Researcher: The binder covers a mostly helical surface, with adjoining loops, on a bacterial RiboL-PSP-HEPN domain-containing protein.

The target sequence is: MDLNEKSETFKDGLRELEAMVGKTELAVIGGAETTPLITNNVNFYTKSFLISACAHLEMCIKEIVFEIAKDIDARLSSAAIPSSVIEWRLGQKKKSDSSLISKKLLSINMTKKEVDDLVSGNVYRTKEALALVGIELAAEKVQWELWKDSIQAIVTRRNNIVHHNDDASDLSLGDIRSYIKSIINYIDFVINACHFQHDIGLPTSNVPVA

The starting antibody Fv is: VH: DVQLQESGPSLVKPSQTLSLTCSVTGDSIDDDSWSWIRKFPGNRLEYMGYVHRNGRRYYNPSLKSRISITRDTSKNQYYLDLNSVTTEDTATYYCANHSFEYWGQGTLVTVSA VL: DIVLTQSPATLSVTPGNSVSLSCRASQSVSFFLHWYQQKSHESPRLLIKYAEYRDSGIPSRFRGRGRGTRFRLSINSVETEDFGMYFCQQRYRRSITFGGGTKLEIK

Co-folded model of the target and the binder:
Amino acid sequence: MDLNEKSETFKDGLRELEAMVGKTELAVIGGAETTPLITNNVNFYTKSFLISACAHLEMCIKEIVFEIAKDIDARLSSAAIPSSVIEWRLGQKKKSDSSLISKKLLSINMTKKEVDDLVSGNVYRTKEALALVGIELAAEKVQWELWKDSIQAIVTRRNNIVHHNDDASDLSLGDIRSYIKSIINYIDFVINACHFQHDIGLPTSNVPVA
Amino acid sequence: DVQLQESGPSLVKPSQTLSLTCSVTGDSIDDDSWSWIRKFPGNRLEYMGYVHRNGRRYYNPSLKSRISITRDTSKNQYYLDLNSVTTEDTATYYCANHSFEYWGQGTLVTVSA
Amino acid sequence: DIVLTQSPATLSVTPGNSVSLSCRASQSVSFFLHWYQQKSHESPRLLIKYAEYRDSGIPSRFRGRGRGTRFRLSINSVETEDFGMYFCQQRYRRSITFGGGTKLEIK
């Protein structure tokens, strides 16, 4: 698994989107005589760009959570841990029929559907989804405090536009470019936190033992 | 406030193991990740590795076969062991937290016959 | 590995003048670059985190800027207490490396 390559794909999409926002800005400067479709509909393009930026963010976060879950399953598979030992340690009470299933090896088997249900672009949902797979975003205190409110505001604004008839008349194309840059930085933060907190790609033999 | 203090020998012979202790006060060792950094003569700093708050470890690949970082949560201490030292391991050794906001005072370790 | 090259190696300045220290990364480290000061016989002191954010208690005359591969630390109106070594450090995607340092000394 290469989390870096996957995240670069989403960031490249965001960079392309930022470039399109910039071209749209230039078209607006050219005026209604040269670009009337764009110049007369700036608010629509602004809202559309914001929705697209947030979609890129959501898909990136979903892929990160899914890839970490896949890495955990690969490590569990290599260790061949009986599920019954873990069920016993966790105090799980089961009907007698569950003992037949307990011969299976421990796995998570997190599906993309389950990831979709955990992640929405909301930074607190992202924090919870990553915590499920062992990543504590708030442990990176300075970065978490830097991004949590600004990214949450961007996502909330998208939600208001989509669900609550927010006309977004106060947003400019310059604001959208700034938001895309912030989203790219936030993705970098999330990936960095994963690298320092989840030892992705290391063999299980390198996991510390007492 | 958080304070870190290195302790251990100041002189180690070549081929021996360099062993250092970092004592942490003002915070629980369970609540952060803890690193070792060294500064060579000539002011070059090298990151050596860390022990994560969950007990997992990361080692600089250049040291991977020689380094061990461990911790003892009951003593609120973490440790550096560097095996098979040479004179090129002569440096000032620092302990620090994960964010490098808190550093120990540093301890000079000389590797000499 | 990500190599950080600091320049100049030594910078002589009269107190009251302003200076700018350079740190160049061999590949992008986004904004995950930090600056430290180390005076003689002291441990490193965090000045600037994440390229531009001063750590608590750091005077406003210290300013960081940069992104990607090029970073600068500016010290406006250098004071006598500012003389010492300055290091940049990156922590990008499991990589942690330091620059070779810049010595700031009195002219």
């Amino acid at each position: 698994m290469d989390l870096n390559e996957k995240s670069e794909t989403f960031k490249d999409g965001l960079r392309e989107l930022e470039a399109m926002v910039g071209k749209t800005e230039l078209a607006v400067i050219g005026g209604a005589e040269t670009t009337p479709l764009i110049t007369n509909n700036v608010n629509f393009y602004t809202k559309s760009f914001l929705i697209s930026a947030c979609a890129h963010l959501e898909m990136c976060i979903k892929e990160i959570v899914f890839e970490i879950a896949k890495d955990i399953d690969a490590r569990l598979s290599s260790a061949a841990i009986p599920s019954s030992v873990i069920e016993w340690r966790l105090g799980q009470k089961k009907k007698s029929d569950s003992s037949l299933i307990s011969k299976k090896l421990l796995s998570i088997n997190m599906t993309k559907k389950e990831v979709d249900d955990l992640v929405s672009g909301n930074v607190y949902r992202t924090k919870e989804a990553l915590a499920l797979v062992g990543i504590e975003l708030a442990a990176e205190k300075v970065q978490w405090e830097l991004w949590k409110d600004s990214i949450q505001a961007i996502v909330t604004r998208r939600n208001n536009i989509v669900h609550h008839n927010d006309d977004a008349s106060d947003l400019s194309l310059g604001d959208i470019r700034s938001y895309i840059k912030s989203i790219i930085n936030y993705i970098d933060f999330v990936i960095n936190a994963c690298h320092f907190q989840h030892d992705i790609g290391l063999p299980t033999s390198n996991v510390p033992v007492a | 406030d958080v304070q870190l203090q290195e302790s251990g020998p100041s002189l180690v012979k070549p081929s021996q193991t360099l062993s250092l202790t970092c004592s942490v006060t003002g915070d629980s060792i369970d609540d952060d990740s803890w690193s070792w950094i060294r500064k060579f003569p000539g002011n070059r700093l090298e990151y050596m590795g860390y022990v994560h708050r969950n007990g997992r470890r990361y080692y600089n690949p250049s040291l991977k076969s020689r380094i061990s970082i461990t911790r003892d949560t009951s003593k609120n201490q973490y440790y550096l062991d560097l095996n098979s030292v040479t004179t090129e391991d002569t440096a000032t050794y620092y302990c620090a937290n994960h964010s490098f906001e808190y550093w120990g005072q540093g301890t000079l370790v000389t590797v000499s016959a | 590995d990500i190599v950080l090259t600091q320049s100049p190696a030594t910078l002589s300045v009269t107190p009251g003048n302003s200076v700018s220290l350079s740190c160049r990364a061999s590949q992008s480290v986004s904004f995950f670059l930090h600056w430290y000061q180390q005076k003689s016989h002291e441990s490193p002191r965090l000045l600037i985190k994440y390229a531009e954010y001063r750590d608590s208690g750091i005077p406003s005359r210290f300013r960081g800027r940069g992104r990607g591969t090029r970073f600068r630390l500016s010290i406006n109106s250098v004071e006598t207490e500012d003389f010492g070594m300055y290091f940049c450090q990156q922590r990008y995607r499991r990589s942690i490396t330091f620059g070779g340092g810049t010595k700031l000394e009195i002219k």

Modeller: Numbering is sequential along each chain. Binder residues carry VH or VL, and the rest are the target's. All structures and binding effects here, however plausible, are computed rather than measured.

Researcher: Would VL Y92H, in CDR-L3, make the binder better?

Modeller: Probably not; it looks worse. The tyrosine grazes Glu8, Lys11, Asp188 and Asn192, while histidine brushes only Asn192. Such faint contacts hardly explain the result, so the ring may help support its loop.

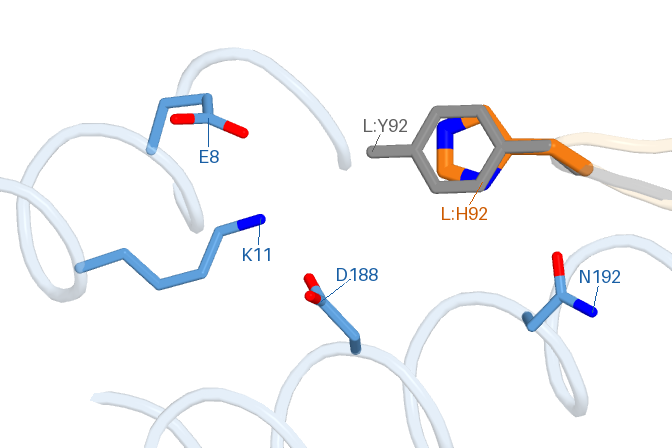
VL Y92H near Glu8, Lys11, Asp188 and Asn192, with the old side chain gray, the new one orange and target residues blue. Each close-up shows one of several predicted models, with close polar atoms joined by dashes; the text counts only contacts that most of the models share.

Researcher: Does VL S30H, in CDR-L1, help or hurt?

Modeller: It is predicted to hurt badly. The serine hydrogen-bonds to Asp188, and with histidine no reliable binding arrangement emerges. The ring may be a poor substitute for a compact hydroxyl.

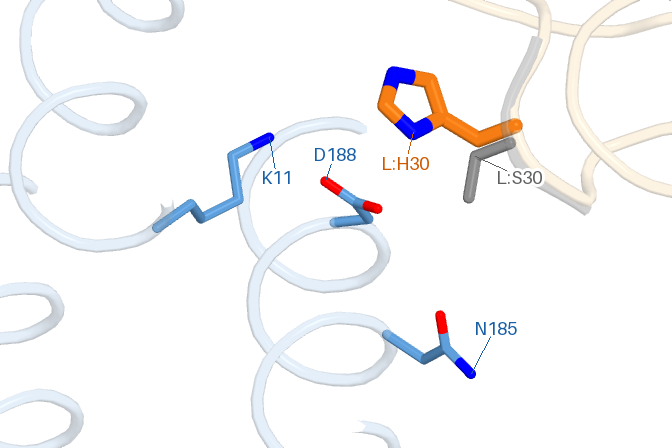
VL S30H near Lys11, Asn185 and Asp188.

Researcher: Does binding survive VL R94F intact?

Modeller: No, predicted binding weakens. This CDR-L3 arginine forms a salt bridge with Asp199 and hydrogen-bonds to the backbone of His198 and Ile200. Phenylalanine lies against the same loop, but its packing apparently cannot replace those polar bonds.

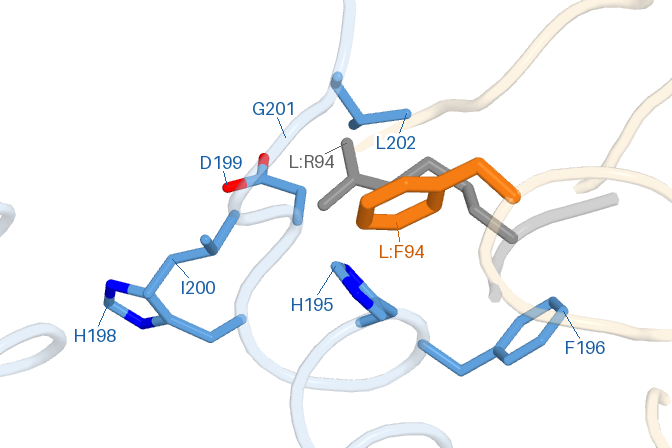
VL R94F with His195 and the loop from His198 to Leu202.

Researcher: If we make VL R93G next door, do we lose affinity?

Modeller: Yes, predicted affinity falls. The arginine pairs with Glu8, hydrogen-bonds to Asn4 and Ser7, and rests on His195. Glycine keeps only the backbone bond to Asn192, and the binder shifts. Those side-chain contacts seem to outweigh any repulsion from nearby Lys11.

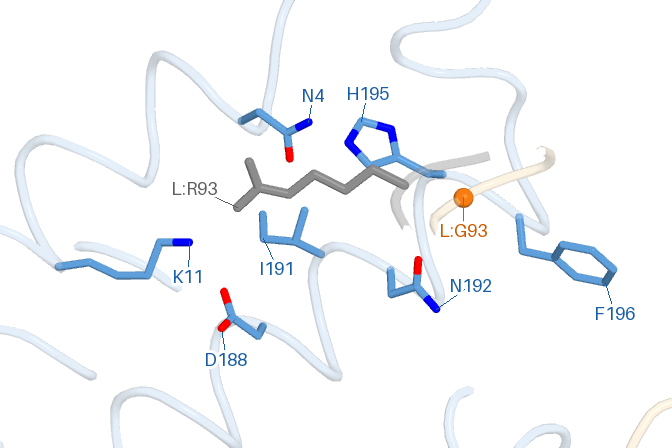
VL R93G near Asn4, Lys11, Asn192 and His195.

Researcher: Would VL S30G improve the binder?

Modeller: Probably not; it looks far worse, with no dependable docking. Glycine cannot crowd anything, so its failure alongside histidine's suggests that the serine's hydrogen bond to Asp188 matters.

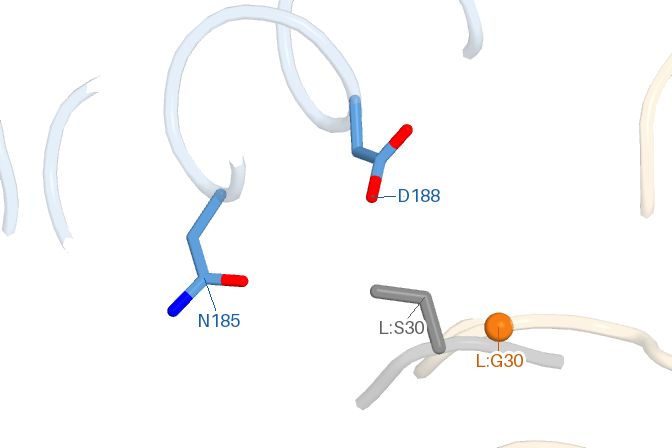
VL S30G near Asn185 and Asp188.

Researcher: Does VH S99R, in CDR-H3, help or hurt?

Modeller: It helps in the prediction, and this candidate becomes the current lead. Serine makes no lasting contact, whereas arginine reaches Glu140 for a salt bridge and lies against Phe196, so length and charge both plausibly contribute. VH His52 also gains a hydrogen bond to the Gln197 backbone, though VH Arg53 loses its pairing with Glu136.

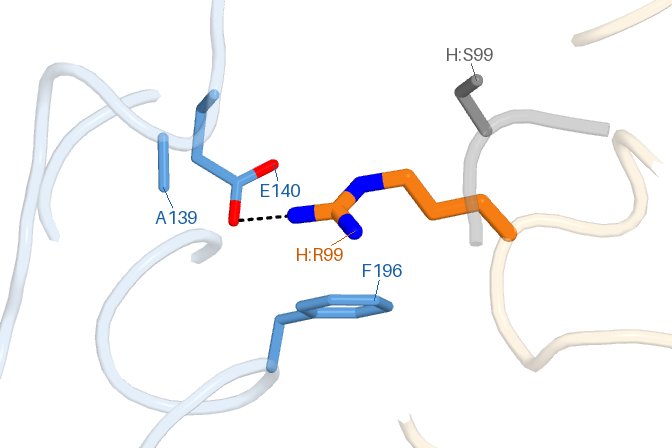
VH S99R near Ala139, Glu140 and Phe196.

Researcher: Does the current lead's binding survive VL R93W?

Modeller: No, it is predicted to weaken sharply, and the complex cannot be placed with confidence. Tryptophan offers bulk but cannot form the arginine's salt bridge with Glu8. With glycine also worse, the position seems to want a long, flexible, positive side chain.

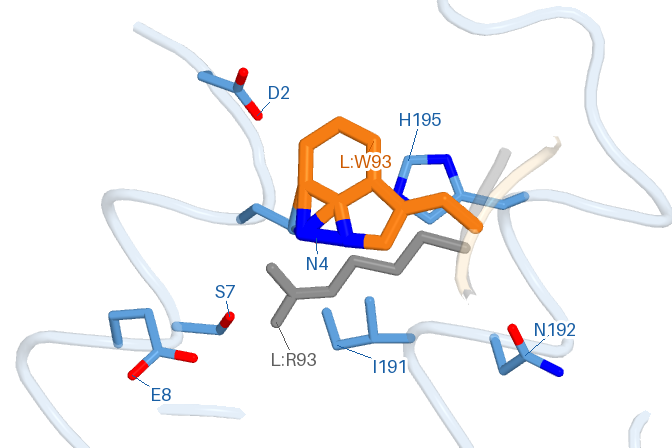
VL R93W near Asn4, Ser7, Glu8 and His195.

Researcher: If we make VH R99V, do we lose affinity?

Modeller: Yes, modelled affinity drops. The contacts with Glu140 and Phe196 disappear, the binder moves, and VH His52 lets go of Gln197. Valine, like the original serine, is probably too short to reach. Arginine stays.

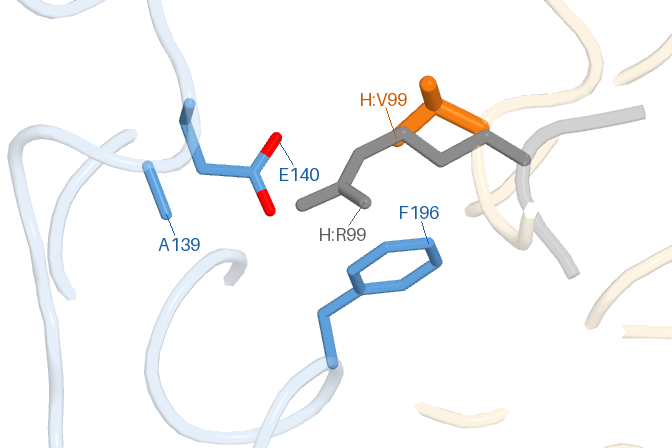
VH R99V near Ala139, Glu140 and Phe196.

Researcher: Would VL F31W, in CDR-L1, make the binder better?

Modeller: Probably not; it looks much worse and yields no trustworthy complex. The phenylalanine nestles among Gln143, Trp147, Asn185, Asp188 and Phe189. That niche may lack room for tryptophan's double ring.

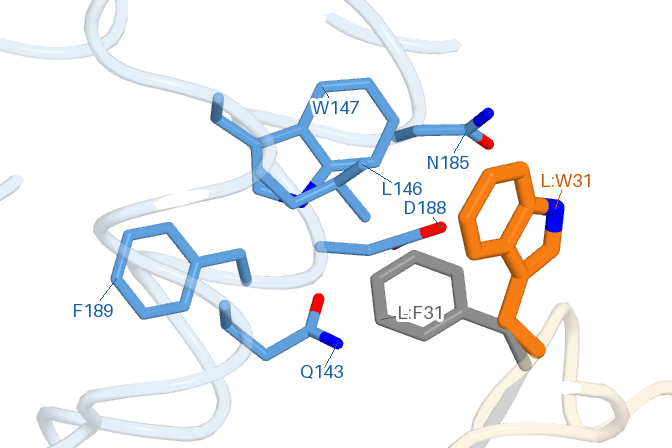
VL F31W, laid onto the earlier design's pose, near Gln143, Trp147, Asn185, Asp188 and Phe189.

Researcher: Does VH H52Y, in CDR-H2, help or hurt?

Modeller: It is expected to help, and it joins VH S99R in the current lead. Histidine bonds to the Gln197 backbone, while tyrosine both hydrogen-bonds to Gln197 and packs against it. The binder resettles: VH Tyr50 engages Phe196 and VH Arg53 regains Glu136, although VH Arg99 loses its salt bridge with Glu140. The gain may come from this whole rearrangement.

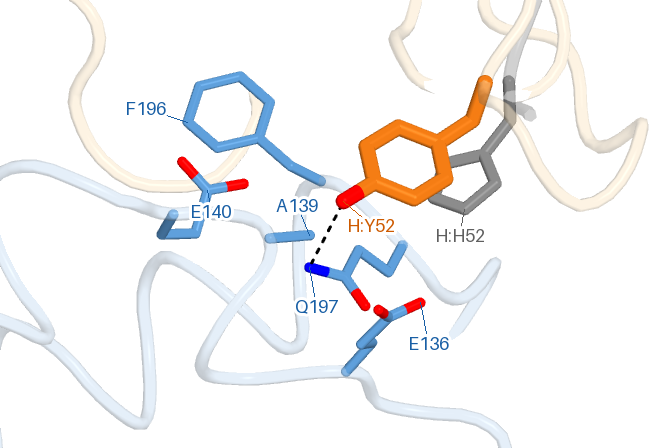
VH H52Y near Glu140, Phe196 and Gln197, with the old binder laid onto the new pose.

Researcher: Does binding survive VL Y92F intact?

Modeller: Yes, predicted binding is about the same, and the current lead keeps tyrosine. Phenylalanine only grazes Asn192, just as histidine does, so target contacts don't explain why they differ. The hydroxyl seems dispensable, while the larger, less polar ring may matter.

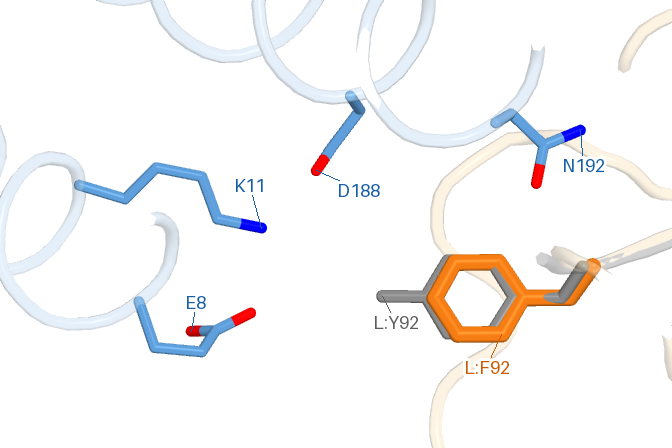
VL Y92F near Glu8, Lys11, Asp188 and Asn192.

Researcher: If we make VH R57Y, in CDR-H2, do we lose affinity?

Modeller: Yes, computed affinity falls. Arginine touches Ala210 at the end of the target's tail, and tyrosine finds no stable partner. That small loss is only a thin explanation.

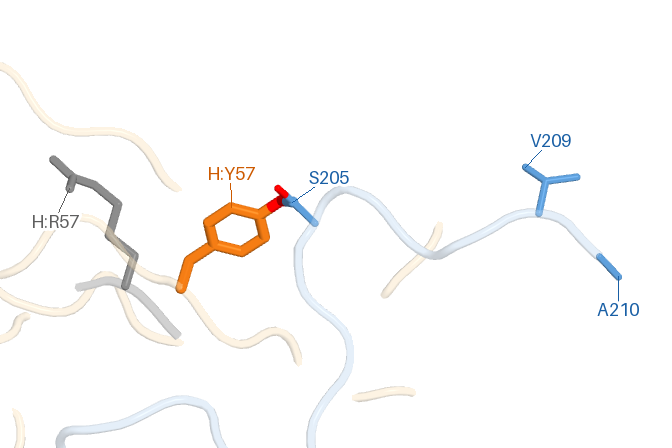
VH R57Y near Ser205, Val209 and Ala210.

Researcher: Would VL R94V make the binder better?

Modeller: Probably not; it looks far worse. In the current lead, this arginine hydrogen-bonds to the backbone of His195, His198 and Ile200. Valine merely rests against His195 and Leu202. As with phenylalanine, the likely problem is a side chain with no hydrogen bonds to donate.

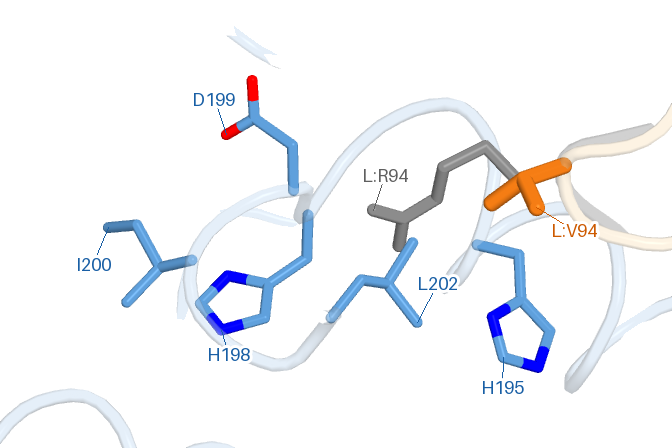
VL R94V near His195, His198, Asp199, Ile200 and Leu202.

Researcher: Does VL R91S, in CDR-L3, help or hurt?

Modeller: It helps, by prediction, and is carried into the current lead. The arginine pairs with Glu140 and leans on Phe196, and serine gives up both, keeping only the backbone bond to Asn192. The contacts don't explain the gain. Perhaps the smaller residue eases crowding or excess positive charge.

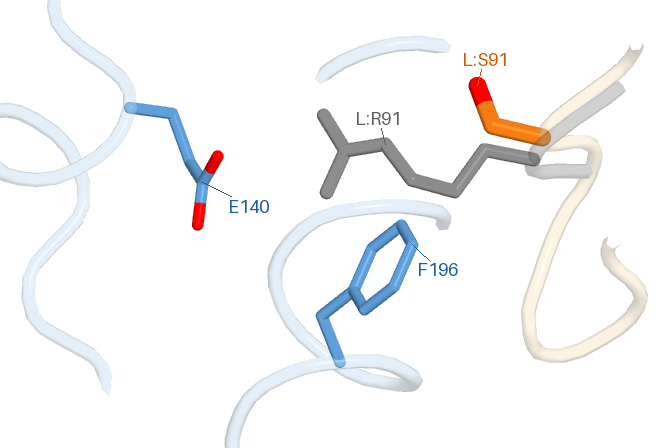
VL R91S near Glu140 and Phe196.

Researcher: Does binding survive VH R56N, in CDR-H2?

Modeller: Yes, it is predicted to hold about level, so the change is not adopted. Asparagine keeps the bond to the Phe196 backbone and the packing on Gln197, but loses arginine's salt bridge with Asp199. VH Tyr52 gains contacts with Ala139 and Glu140, which may compensate.

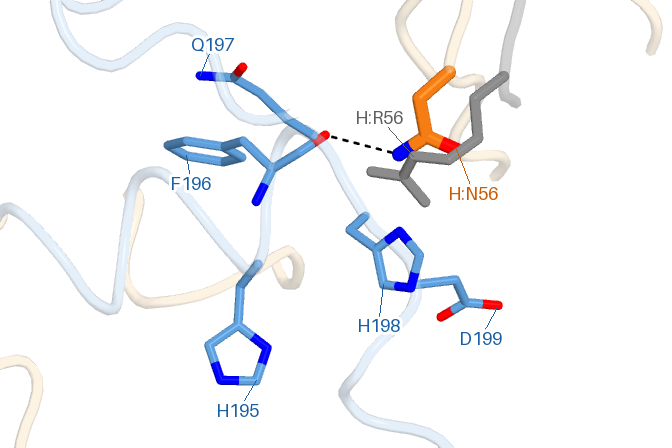
VH R56N beside the stretch from His195 to Asp199.

Researcher: If we make VL F32R, in CDR-L1, do we lose affinity?

Modeller: Yes, predicted affinity falls steeply, and no convincing bound structure appears. The phenylalanine lies against Asp188 and Asn192. Arginine could in principle pair with the aspartate, but the flat ring's fit is apparently more valuable.

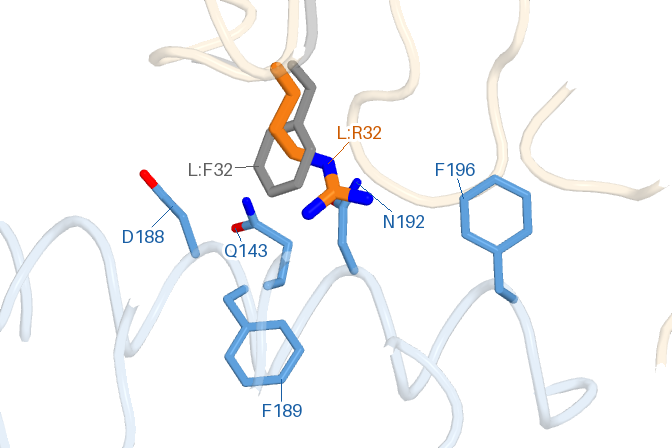
VL F32R, laid onto the earlier design's pose, near Asp188, Phe189 and Asn192.

Researcher: Would VH D31E, in CDR-H1, make the binder better?

Modeller: Probably not; it looks unchanged. Neither acid makes a steady contact with the target, so the extra length presumably has nothing to act on. Aspartate stays.

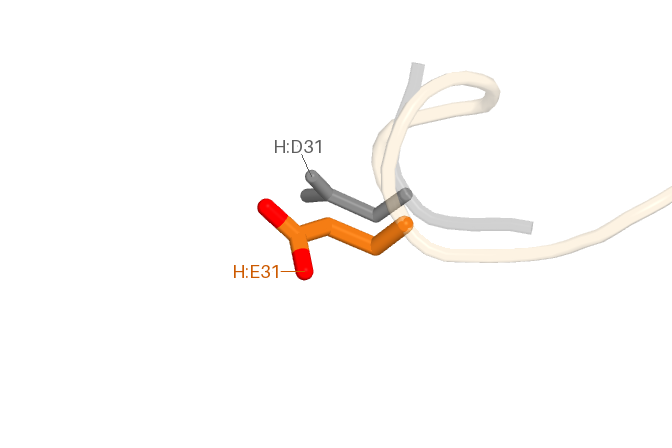
VH D31E, with no target residue close enough to be drawn.

Researcher: Which design comes out best overall?

Modeller: The one carrying VH S99R, VH H52Y and VL R91S. It is predicted to bind far better than the start, with a confidently modelled interface.

Its sequence is: VH: DVQLQESGPSLVKPSQTLSLTCSVTGDSIDDDSWSWIRKFPGNRLEYMGYVYRNGRRYYNPSLKSRISITRDTSKNQYYLDLNSVTTEDTATYYCANHRFEYWGQGTLVTVSA VL: DIVLTQSPATLSVTPGNSVSLSCRASQSVSFFLHWYQQKSHESPRLLIKYAEYRDSGIPSRFRGRGRGTRFRLSINSVETEDFGMYFCQQSYRRSITFGGGTKLEIK

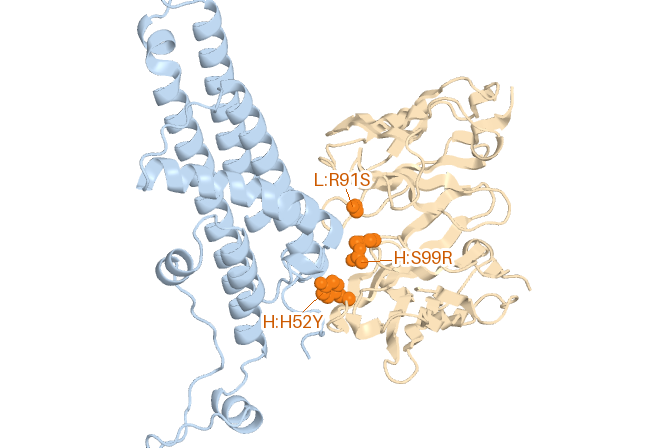
The whole final complex, with the target pale blue, the binder pale orange and side chains that differ from the start as orange spheres.

Researcher: What does this target want from a binder?

Modeller: On the helical face around Asp188 and Asn192, the predictions favor a close fit: a small hydroxyl at VL Ser30 and phenyl rings at VL Phe31 and VL Phe32. They favor long, positive side chains at VL Arg93, facing Glu8, and at VL Arg94, donating hydrogen bonds to the backbone from His195 to Ile200. Tyrosine suits VH position 52, against Gln197.

They also prefer arginine at VH positions 57 and 99, though the reasons are less clear: in the final model, VH Arg99 sits near like-charged Lys141, and VH His98 bonds to Glu140. Salt bridges alone are a poor guide, since VL position 91 does better as serine and VH position 56 tolerates asparagine. VL position 92 accepts tyrosine or phenylalanine.

The predictions argue against histidine at VL position 92, against disturbing the CDR-L1 serine and its neighboring rings, and against trading the polar bonds of VL Arg93 and VL Arg94 for hydrophobic packing.